Designing a minibinder against a CdiA tRNA nuclease domain

The target is a tRNA nuclease CdiA C-terminal domain-containing protein from a Candidatus Saccharibacteria bacterium, and the sequence used may be just one domain of it.

Target sequence: MTKRVGKVIKIAGLNVWPHEQYMADQLANAGYTVEFIKPSNTRYQSTPDVYIDGEKWEMKSPRASSLKAVERNLKLGSWQSSKIVFTARRMKNIPDKAVQRELTKKLAELSKITVIKFITRHGDIIDIQ

Starting binder, 63 residues: GFPHLYDDPDAAPYLAIADELLPGMSRDEKGRFVYDQVEAAPDDASDDETLARVRRRAEELAQ

Co-folded model of the target and the binder:
């Protein structure tokens, strides 16, 4: 497989949450181009829109150590995009395998989501479809 | 936009609260209100806890 050089693109001064920067850095390490774009009609503390290889994605990084947080975050994200990037990095005491299993189960149940990119704590990107 | 929440059965209970208590808002405004309140709730909040939060905030805005 030919290795691509990934990158993170954002304008100077654009505020990005640390967990969003972390997720973008992991995607860039895997060869993706991640772009943070300020929404055109906002003057307040909205998070930037996220584009991965030109398509809009929602980033989710819940903090609760509960599998209930997986479904809740997927439903909330589905209200903004059918494409979700998910990390369990801030969900203490839940192993990645349990989160991946739950994501797979809920994707089958949630018709609005077409793909999840699961970023493991080891930095692997797993596409769940 | 947020008017598409009216097509999502998972959003319907929250939108019903906004329709009851915030009738002066457009569908786009009600959808944004619902999204913001659900997002603000704890990551592991139950459906009942989230509904109560949305109702409490809508009651505050209606006054």
């Amino acid at each position: 497989m030919t290795k691509r050089v990934g990158k993170v693109i954002k304008i100077a001064g654009l505020n990005v949450w640390p967990h969003e920067q972390y997720m973008a850095d992991q995607l860039a390490n895997a060869g993706y181009t991640v772009e943070f774009i300020k929404p055109s009609n906002t003057r307040y503390q909205s998070t930037p829109d996220v584009y991965i290889d030109g398509e809009k994605w929602e980033m989710k990084s819940p903090r609760a150590s509960s599998l209930k947080a997986v479904e809740r975050n997927l439903k909330l994200g589905s209200w903004q995009s059918s494409k979700i990037v998910f990390t369990a990095r801030r969900m203490k005491n839940i192993p990645d395998k349990a989160v991946q299993r739950e994501l797979t189960k809920k994707l089958a149940e949630l018709s609005k989501i077409t793909v999840i990119k699961f970023i493991t704590r080891h930095g692997d990107i797993i596409d769940i479809q | 936009g947020f008017p598409h929440l009216y097509d999502d059965p998972d959003a319907a209970p929250y939108l019903a609260i906004a329709d009851e208590l915030l009738p002066g808002m457009s569908r786009d405004e009600k959808g944004r209100f619902v999204y913001d309140q659900v997002e603000a709730a704890p990551d592991d909040a139950s459906d009942d806890e989230t509904l109560a939060r949305v109702r409490r905030r809508a009651e505050e805005l209606a006054q």

The site centers on a target helix bearing Arg72, Asn73, Lys75, Leu76, Trp79 and Gln80. Around it lie Glu58 and Lys60 on a strand, a loop running through Pro62, Arg63 and Ala64, and Lys112 in another loop. All structures and outcomes here are computed, and none has been measured.

Each mutant is compared with the parent sequence, meaning the best design so far. Changes are always in the binder.

1. Is L5V/A11T/A41D/P42Q an improvement over the parent sequence? Prediction: No, it's a step backward. In the parent, binder Leu5 and Ala11 rest against target Trp79, while Ala41 grazes target Arg72 and the Pro42 backbone hydrogen-bonds to it. The mutant has no reliable pose, and no single change can be blamed.

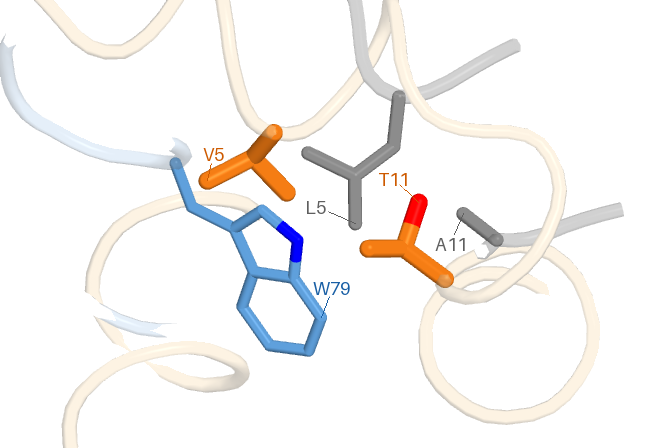
L5V and A11T near target Trp79, with old side chains in gray, new ones in orange and target residues in blue. These views use one predicted model apiece and draw its polar contacts as dashes; only those that persist from model to model count as bonds in the text.

2. Does D10M compromise recognition of the target? Prediction: Yes, severely. Asp10, in the binder's first helix, lies against target Lys75, and with methionine there the model cannot place the binder with confidence. A short acidic side chain plausibly suits this positively charged neighbor better than a long, oily one.

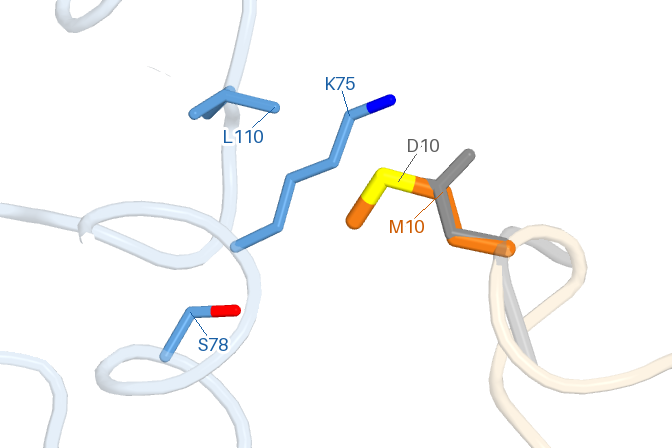
D10M with target Lys75, Ser78 and Leu110.

3. Would E39R make the binder better? Prediction: Probably not; it looks worse. Glu39, in the binder's second helix, sits against target Leu76. Arginine keeps that contact and adds a hydrogen bond to target Thr47 and a salt bridge to Glu58. However, binder Tyr35 and Val38 lose their hydrogen bonds to target Gln80 and Arg72, and binder Val34 leaves Trp79. The new contacts may come at the expense of the fit along the central helix.

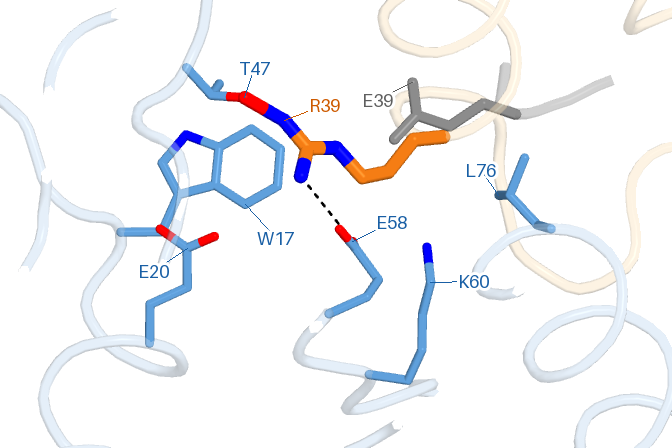
E39R with target Thr47, Glu58, Lys60 and Leu76.

4. Does E39V/A41T/D43A/T50W improve on the parent sequence? Prediction: No, it's a setback. The pose shifts, and binder Val39 no longer packs against target Leu76. Binder Ala43 gains a backbone hydrogen bond to target Arg72 but gives up aspartate's bonds to Arg63 and Asn73. Binder Trp50 leans on Arg72 and Leu76, replacing threonine's hydrogen bond to Arg72. Trading polar contacts for bulk may be costly, though the effects cannot be separated.

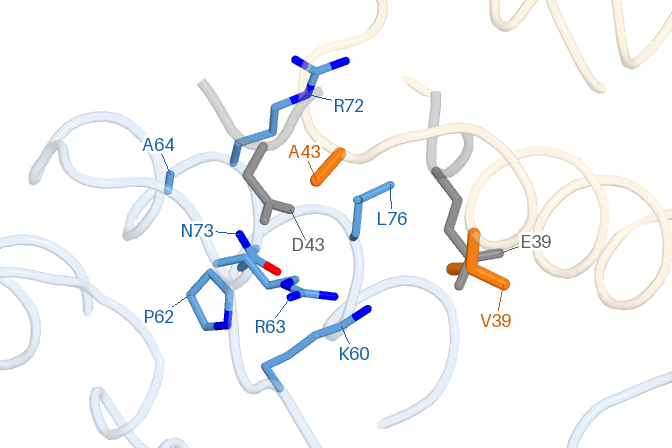
D43A and E39V with target Lys60, Arg63, Arg72, Asn73 and Leu76.

5. Does Y6F weaken recognition of the target? Prediction: No, recognition improves. Neither ring makes lasting target contact from this position in the binder's N-terminal loop. Nearby, binder Pro3 now meets target Gln80, and binder His4 swaps its hydrogen bond to the Trp79 backbone for packing against Ser78 and Lys112. Removing the hydroxyl may let the loop settle differently. Y6F joins the parent sequence.

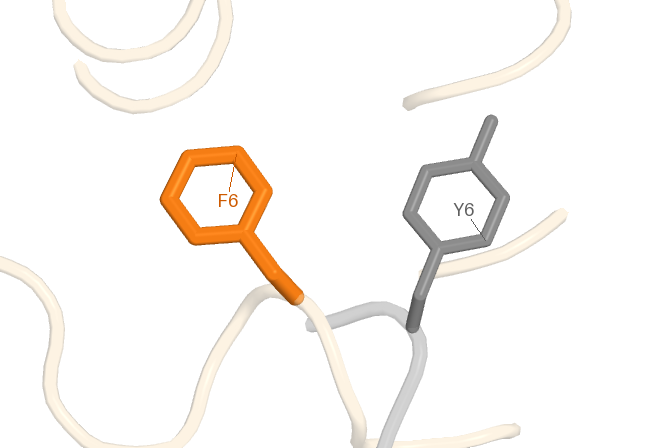
Y6F, with no target residue near enough to draw.

6. Would A18M make a better binder? Prediction: Probably not; it looks unchanged. This first-helix position stays off the target with either side chain. Elsewhere, binder Glu29 gains a salt bridge to target Arg43 while binder Val38 loses touch with Trp79. The parent keeps alanine.

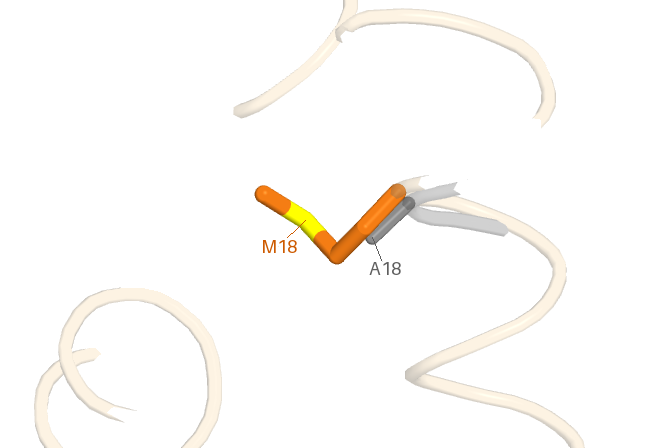
A18M, with no target residue in range.

7. Is H4N an improvement over the parent sequence? Prediction: No, it's on par. Binder His4 packs against target Ser78 and Lys112. Asparagine keeps the Lys112 contact and uses its amide to hydrogen-bond to the Ser78 backbone, but that brings no clear gain, so histidine stays.

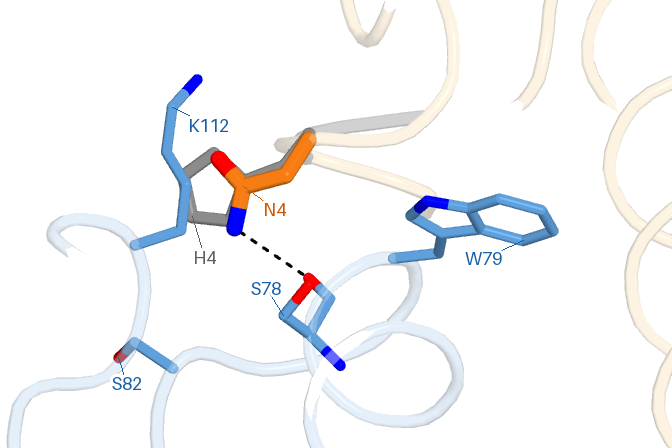
H4N with target Ser78, Trp79, Ser82 and Lys112.

8. Does M25F compromise recognition? Prediction: Yes, badly. In this parent, the binder's loop residue Met25 touches target Tyr44, away from the main site. The mutant yields no trustworthy pose. A broad, rigid ring may not fit where an aliphatic chain does, though the contacts cannot confirm this.

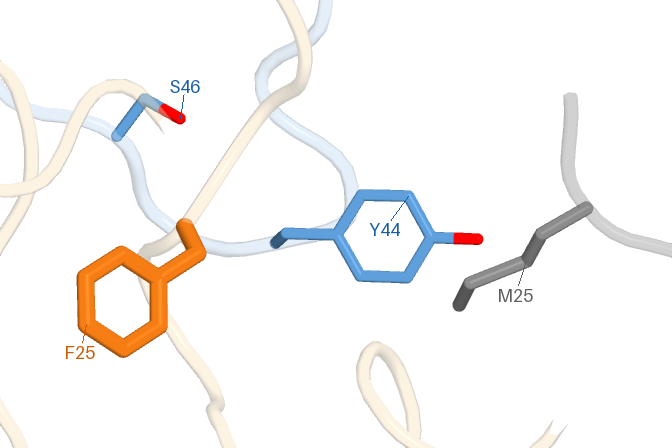
M25F laid onto the parent's pose, with target Tyr44 and Ser46.

9. Would H4N/R32Q/D48E/L61R make the binder better? Prediction: Probably, yes. Binder Asn4 again bonds to the target's Ser78 backbone, and now also packs against Trp79 and forms a backbone-to-backbone hydrogen bond with it. Binder Gln32, Glu48 and Arg61, all in helices, make no lasting target contact, and their predecessors made glancing ones at most. Elsewhere, binder Asp10 gains packing against target Lys75, and binder Glu39 no longer sits close to the like-charged target Glu58. Since H4N alone was neutral, the credit belongs to the combination, which becomes the parent sequence.

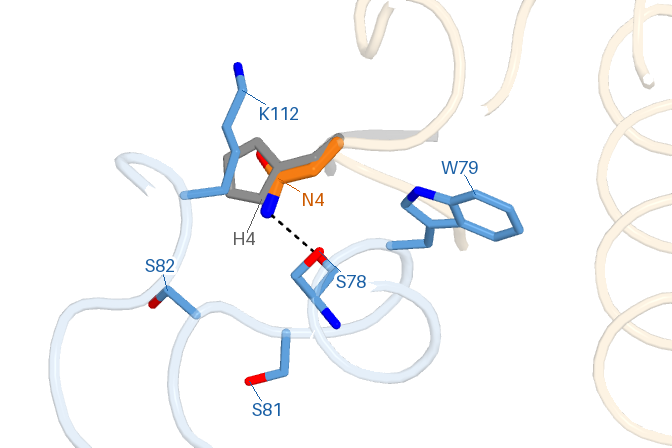
H4N with target Ser78, Trp79, Ser81, Ser82 and Lys112.

10. Does D47V improve on the parent sequence? Prediction: No, the two are level. Neither residue engages the target from this spot in the binder's third helix. Contacts appear elsewhere, including a salt bridge from binder Asp8 to target Lys75, without bringing an advantage. The change is dropped.

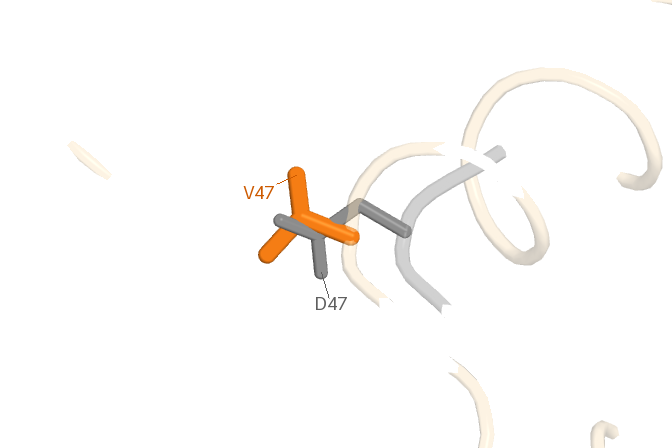
D47V, with no target residue close enough to show.

11. Does F2H/N4G/L5V/E39R compromise recognition of the target? Prediction: Yes, severely. Binder His2 and Val5 preserve contact with target Gln80 and Trp79, but Gly4 loses asparagine's hydrogen bonds, and binder Asp7 loses its salt bridge to target Lys112. Binder Arg39 bonds to target Thr47, abandoning glutamate's salt bridge to Lys60 and its packing on Leu76. A floppier loop and a reversed charge could both contribute.

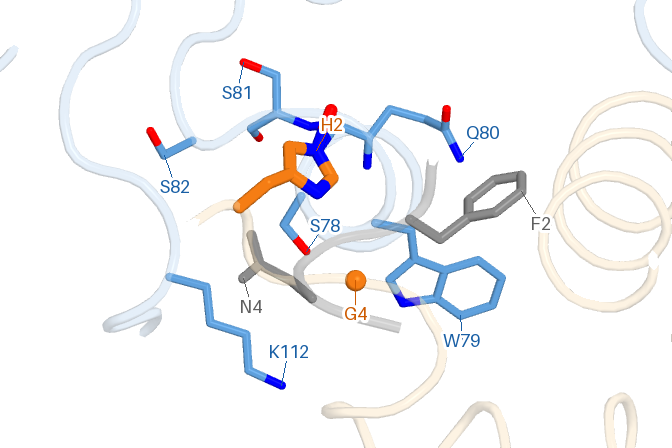
N4G and F2H with target Ser78, Trp79, Gln80 and Lys112.

12. Would F2L/D7Y/D10E/A45T make a better binder? Prediction: Probably not; it looks far worse. In the parent, binder Phe2 rests on target Gln80, binder Asp7 and Asp10 pair with target Lys112 and Lys75, and binder Ala45 only brushes Arg72. No dependable pose emerges for the mutant. Tyrosine removes one negative charge and glutamate extends another, so disturbed lysine pairing is one possible cause.

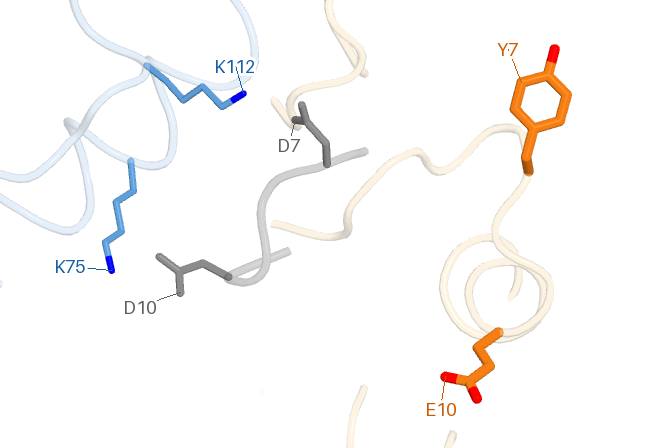
D7Y and D10E laid onto the parent's pose, with target Lys75 and Lys112.

13. Is L5I/D10N/D43Y/D44R an improvement over the parent sequence? Prediction: No, it's a large step backward. Binder Ile5 still meets target Trp79, but uncharged Asn10 loses the salt bridge to Lys75. Binder Tyr43 lies against target Ala64, Ala69 and Arg72 without aspartate's hydrogen bonds, and binder Arg44 leaves Ala64. Stripping acids from a binder that faces so many basic residues probably hurts.

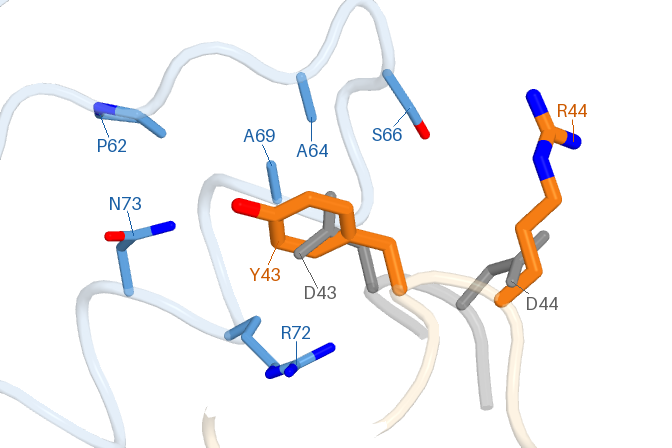
D43Y and D44R, with the old binder laid onto the new pose, near target Pro62, Ala64, Ala69, Arg72 and Asn73.

14. Does D28E impair recognition? Prediction: No, recognition is unaffected. This second-helix position keeps its charge and has no regular target partner before or after, which may be why the extra length matters little. The parent keeps aspartate.

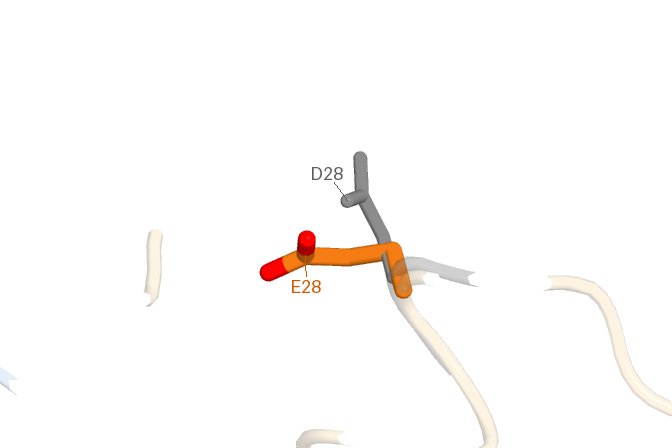
D28E, with no target residue nearby to draw.

15. Would F2Q/P42L/D43E/R61I make the binder better? Prediction: Probably not; it looks worse. Binder Gln2 loses phenylalanine's contact with target Gln80, and Ile61 only skims the target. Binder Leu42 adds packing against target Arg72, Asn73 and Leu76, while Glu43 gains a salt bridge to Arg63 but drops the bond to Asn73. Meanwhile, binder Asp10, Tyr14 and Val38 lose contacts with target Lys75, Trp79 and Arg72, respectively. The local gains seem not to cover the wider losses.

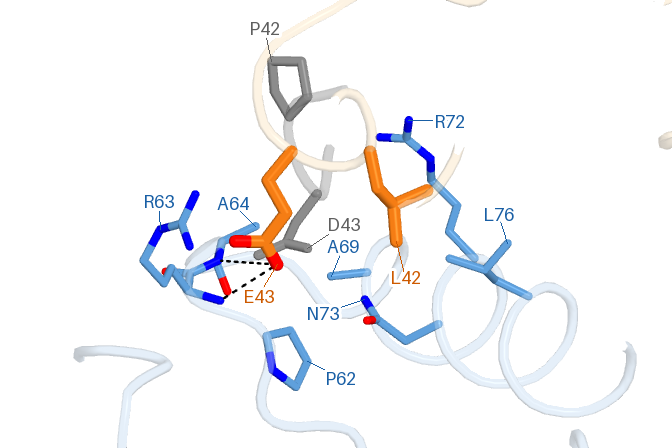
D43E and P42L with target Arg63, Ala64, Arg72, Asn73 and Leu76.

16. Does M25L improve on the parent sequence? Prediction: No, it's on par. In the current parent, binder Met25 has no persistent target contact, and neither does leucine. This loop seems to accept another aliphatic chain more readily than it did phenylalanine, although that mutant had a different parent. Methionine stays.

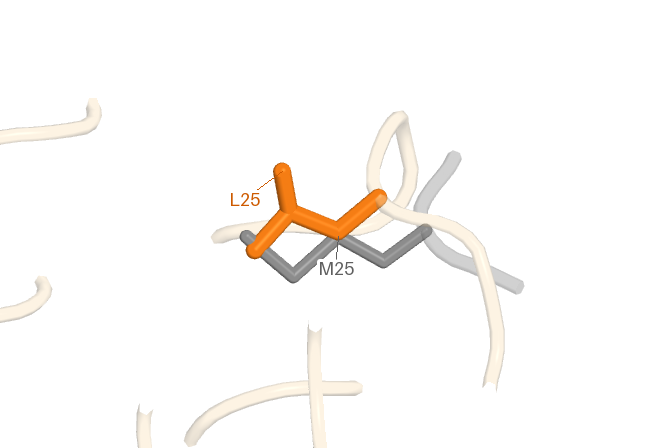
M25L, with no target residue within drawing range.

17. Does L5M compromise recognition of the target? Prediction: No, it holds steady. Methionine takes over leucine's hydrophobic contact with target Trp79. Binder Phe2 also reaches Trp79, and binder Asn4 adds a hydrogen bond to target Ser82, but with no net benefit the parent keeps leucine.

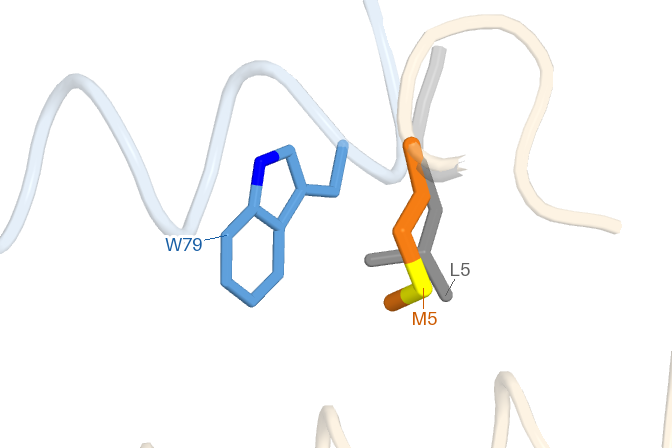
L5M with target Trp79.

18. Would Y35W make a better binder? Prediction: Probably not; it looks worse. Tyr35, in the binder's second helix, packs against target Leu76 and Gln80 and hydrogen-bonds to Lys60. Tryptophan extends the packing to target Glu58 and Trp79 but loses that bond, and binder Glu39 loses its salt bridge to the same lysine. The polar pairing with Lys60 appears to be worth more than a larger ring.

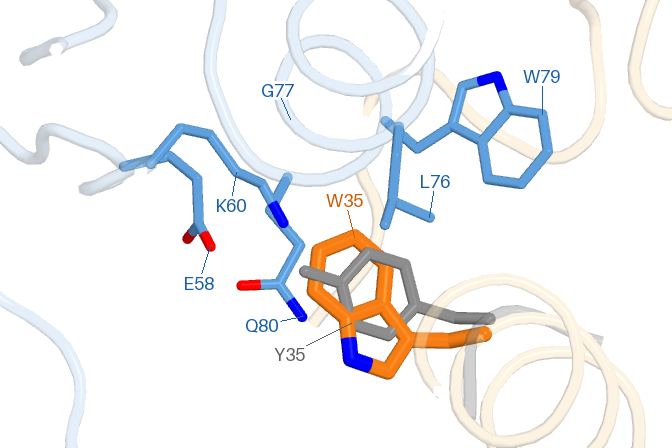
Y35W with target Glu58, Lys60, Leu76, Trp79 and Gln80.

19. Is A18L an improvement over the parent sequence? Prediction: No, it's about the same. Like alanine and methionine at this position, leucine stays clear of the target. Binder Val34 picks up contact with target Trp79, to no evident advantage, and the change is not kept.

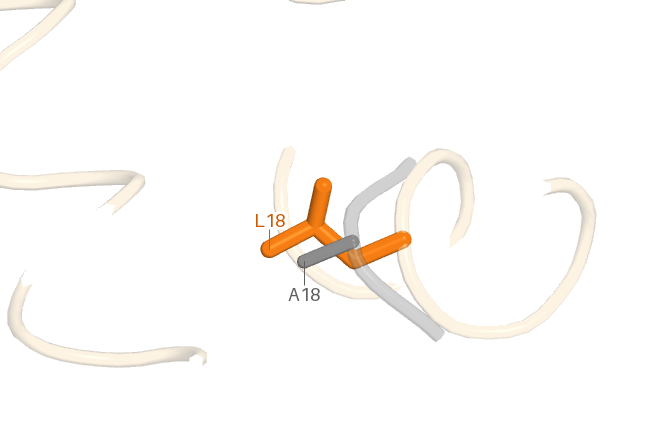
A18L, with no target residue close enough to draw.

The best design overall is mutant 9, which carries H4N/Y6F/R32Q/D48E/L61R. It is predicted to be far better than the starting binder, and its interface is modelled with confidence.

Final sequence: GFPNLFDDPDAAPYLAIADELLPGMSRDEKGQFVYDQVEAAPDDASDEETLARVRRRAEERAQ

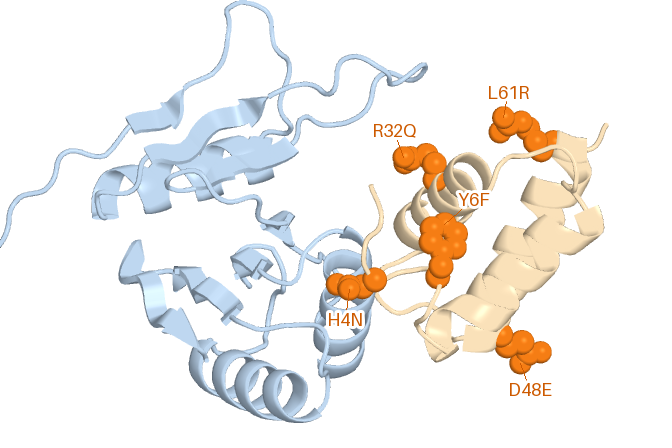
The whole final complex, with the target in pale blue, the binder in pale orange and side chains that differ from the start as orange spheres.

What does this target want from a binder? The predictions favor a hydrophobic cradle for target Trp79 and Leu76, built from binder Leu5, Ala11, Tyr14, Tyr35 and Val38, with methionine also tolerated at position 5. In the N-terminal loop, Phe2 and Pro3 cover target Gln80, while Asn4 and Asp8 supply hydrogen bonds around Trp79. Phenylalanine is preferred to tyrosine at position 6, despite making no steady contact.

Around that core, the predictions favor acids facing the target's lysines: Asp7 for Lys112, Asp10 for Lys75, and Glu39, helped by the Tyr35 hydroxyl, for Lys60. Binder Asp43 bonds to the target's Arg63 and Ala64 backbone and to Asn73, while Thr50 and the backbones of Val38 and Pro42 hold target Arg72. The evidence at positions 2, 7, 43 and 50 comes only from combined changes, so it is less certain.

The clearest things to avoid, by these predictions, are methionine at 10, phenylalanine at 25, tryptophan at 35 and arginine at 39. The changes tried at 18, 28 and 47 make little difference, and extra contacts are not favored when they displace the polar pairings already in place.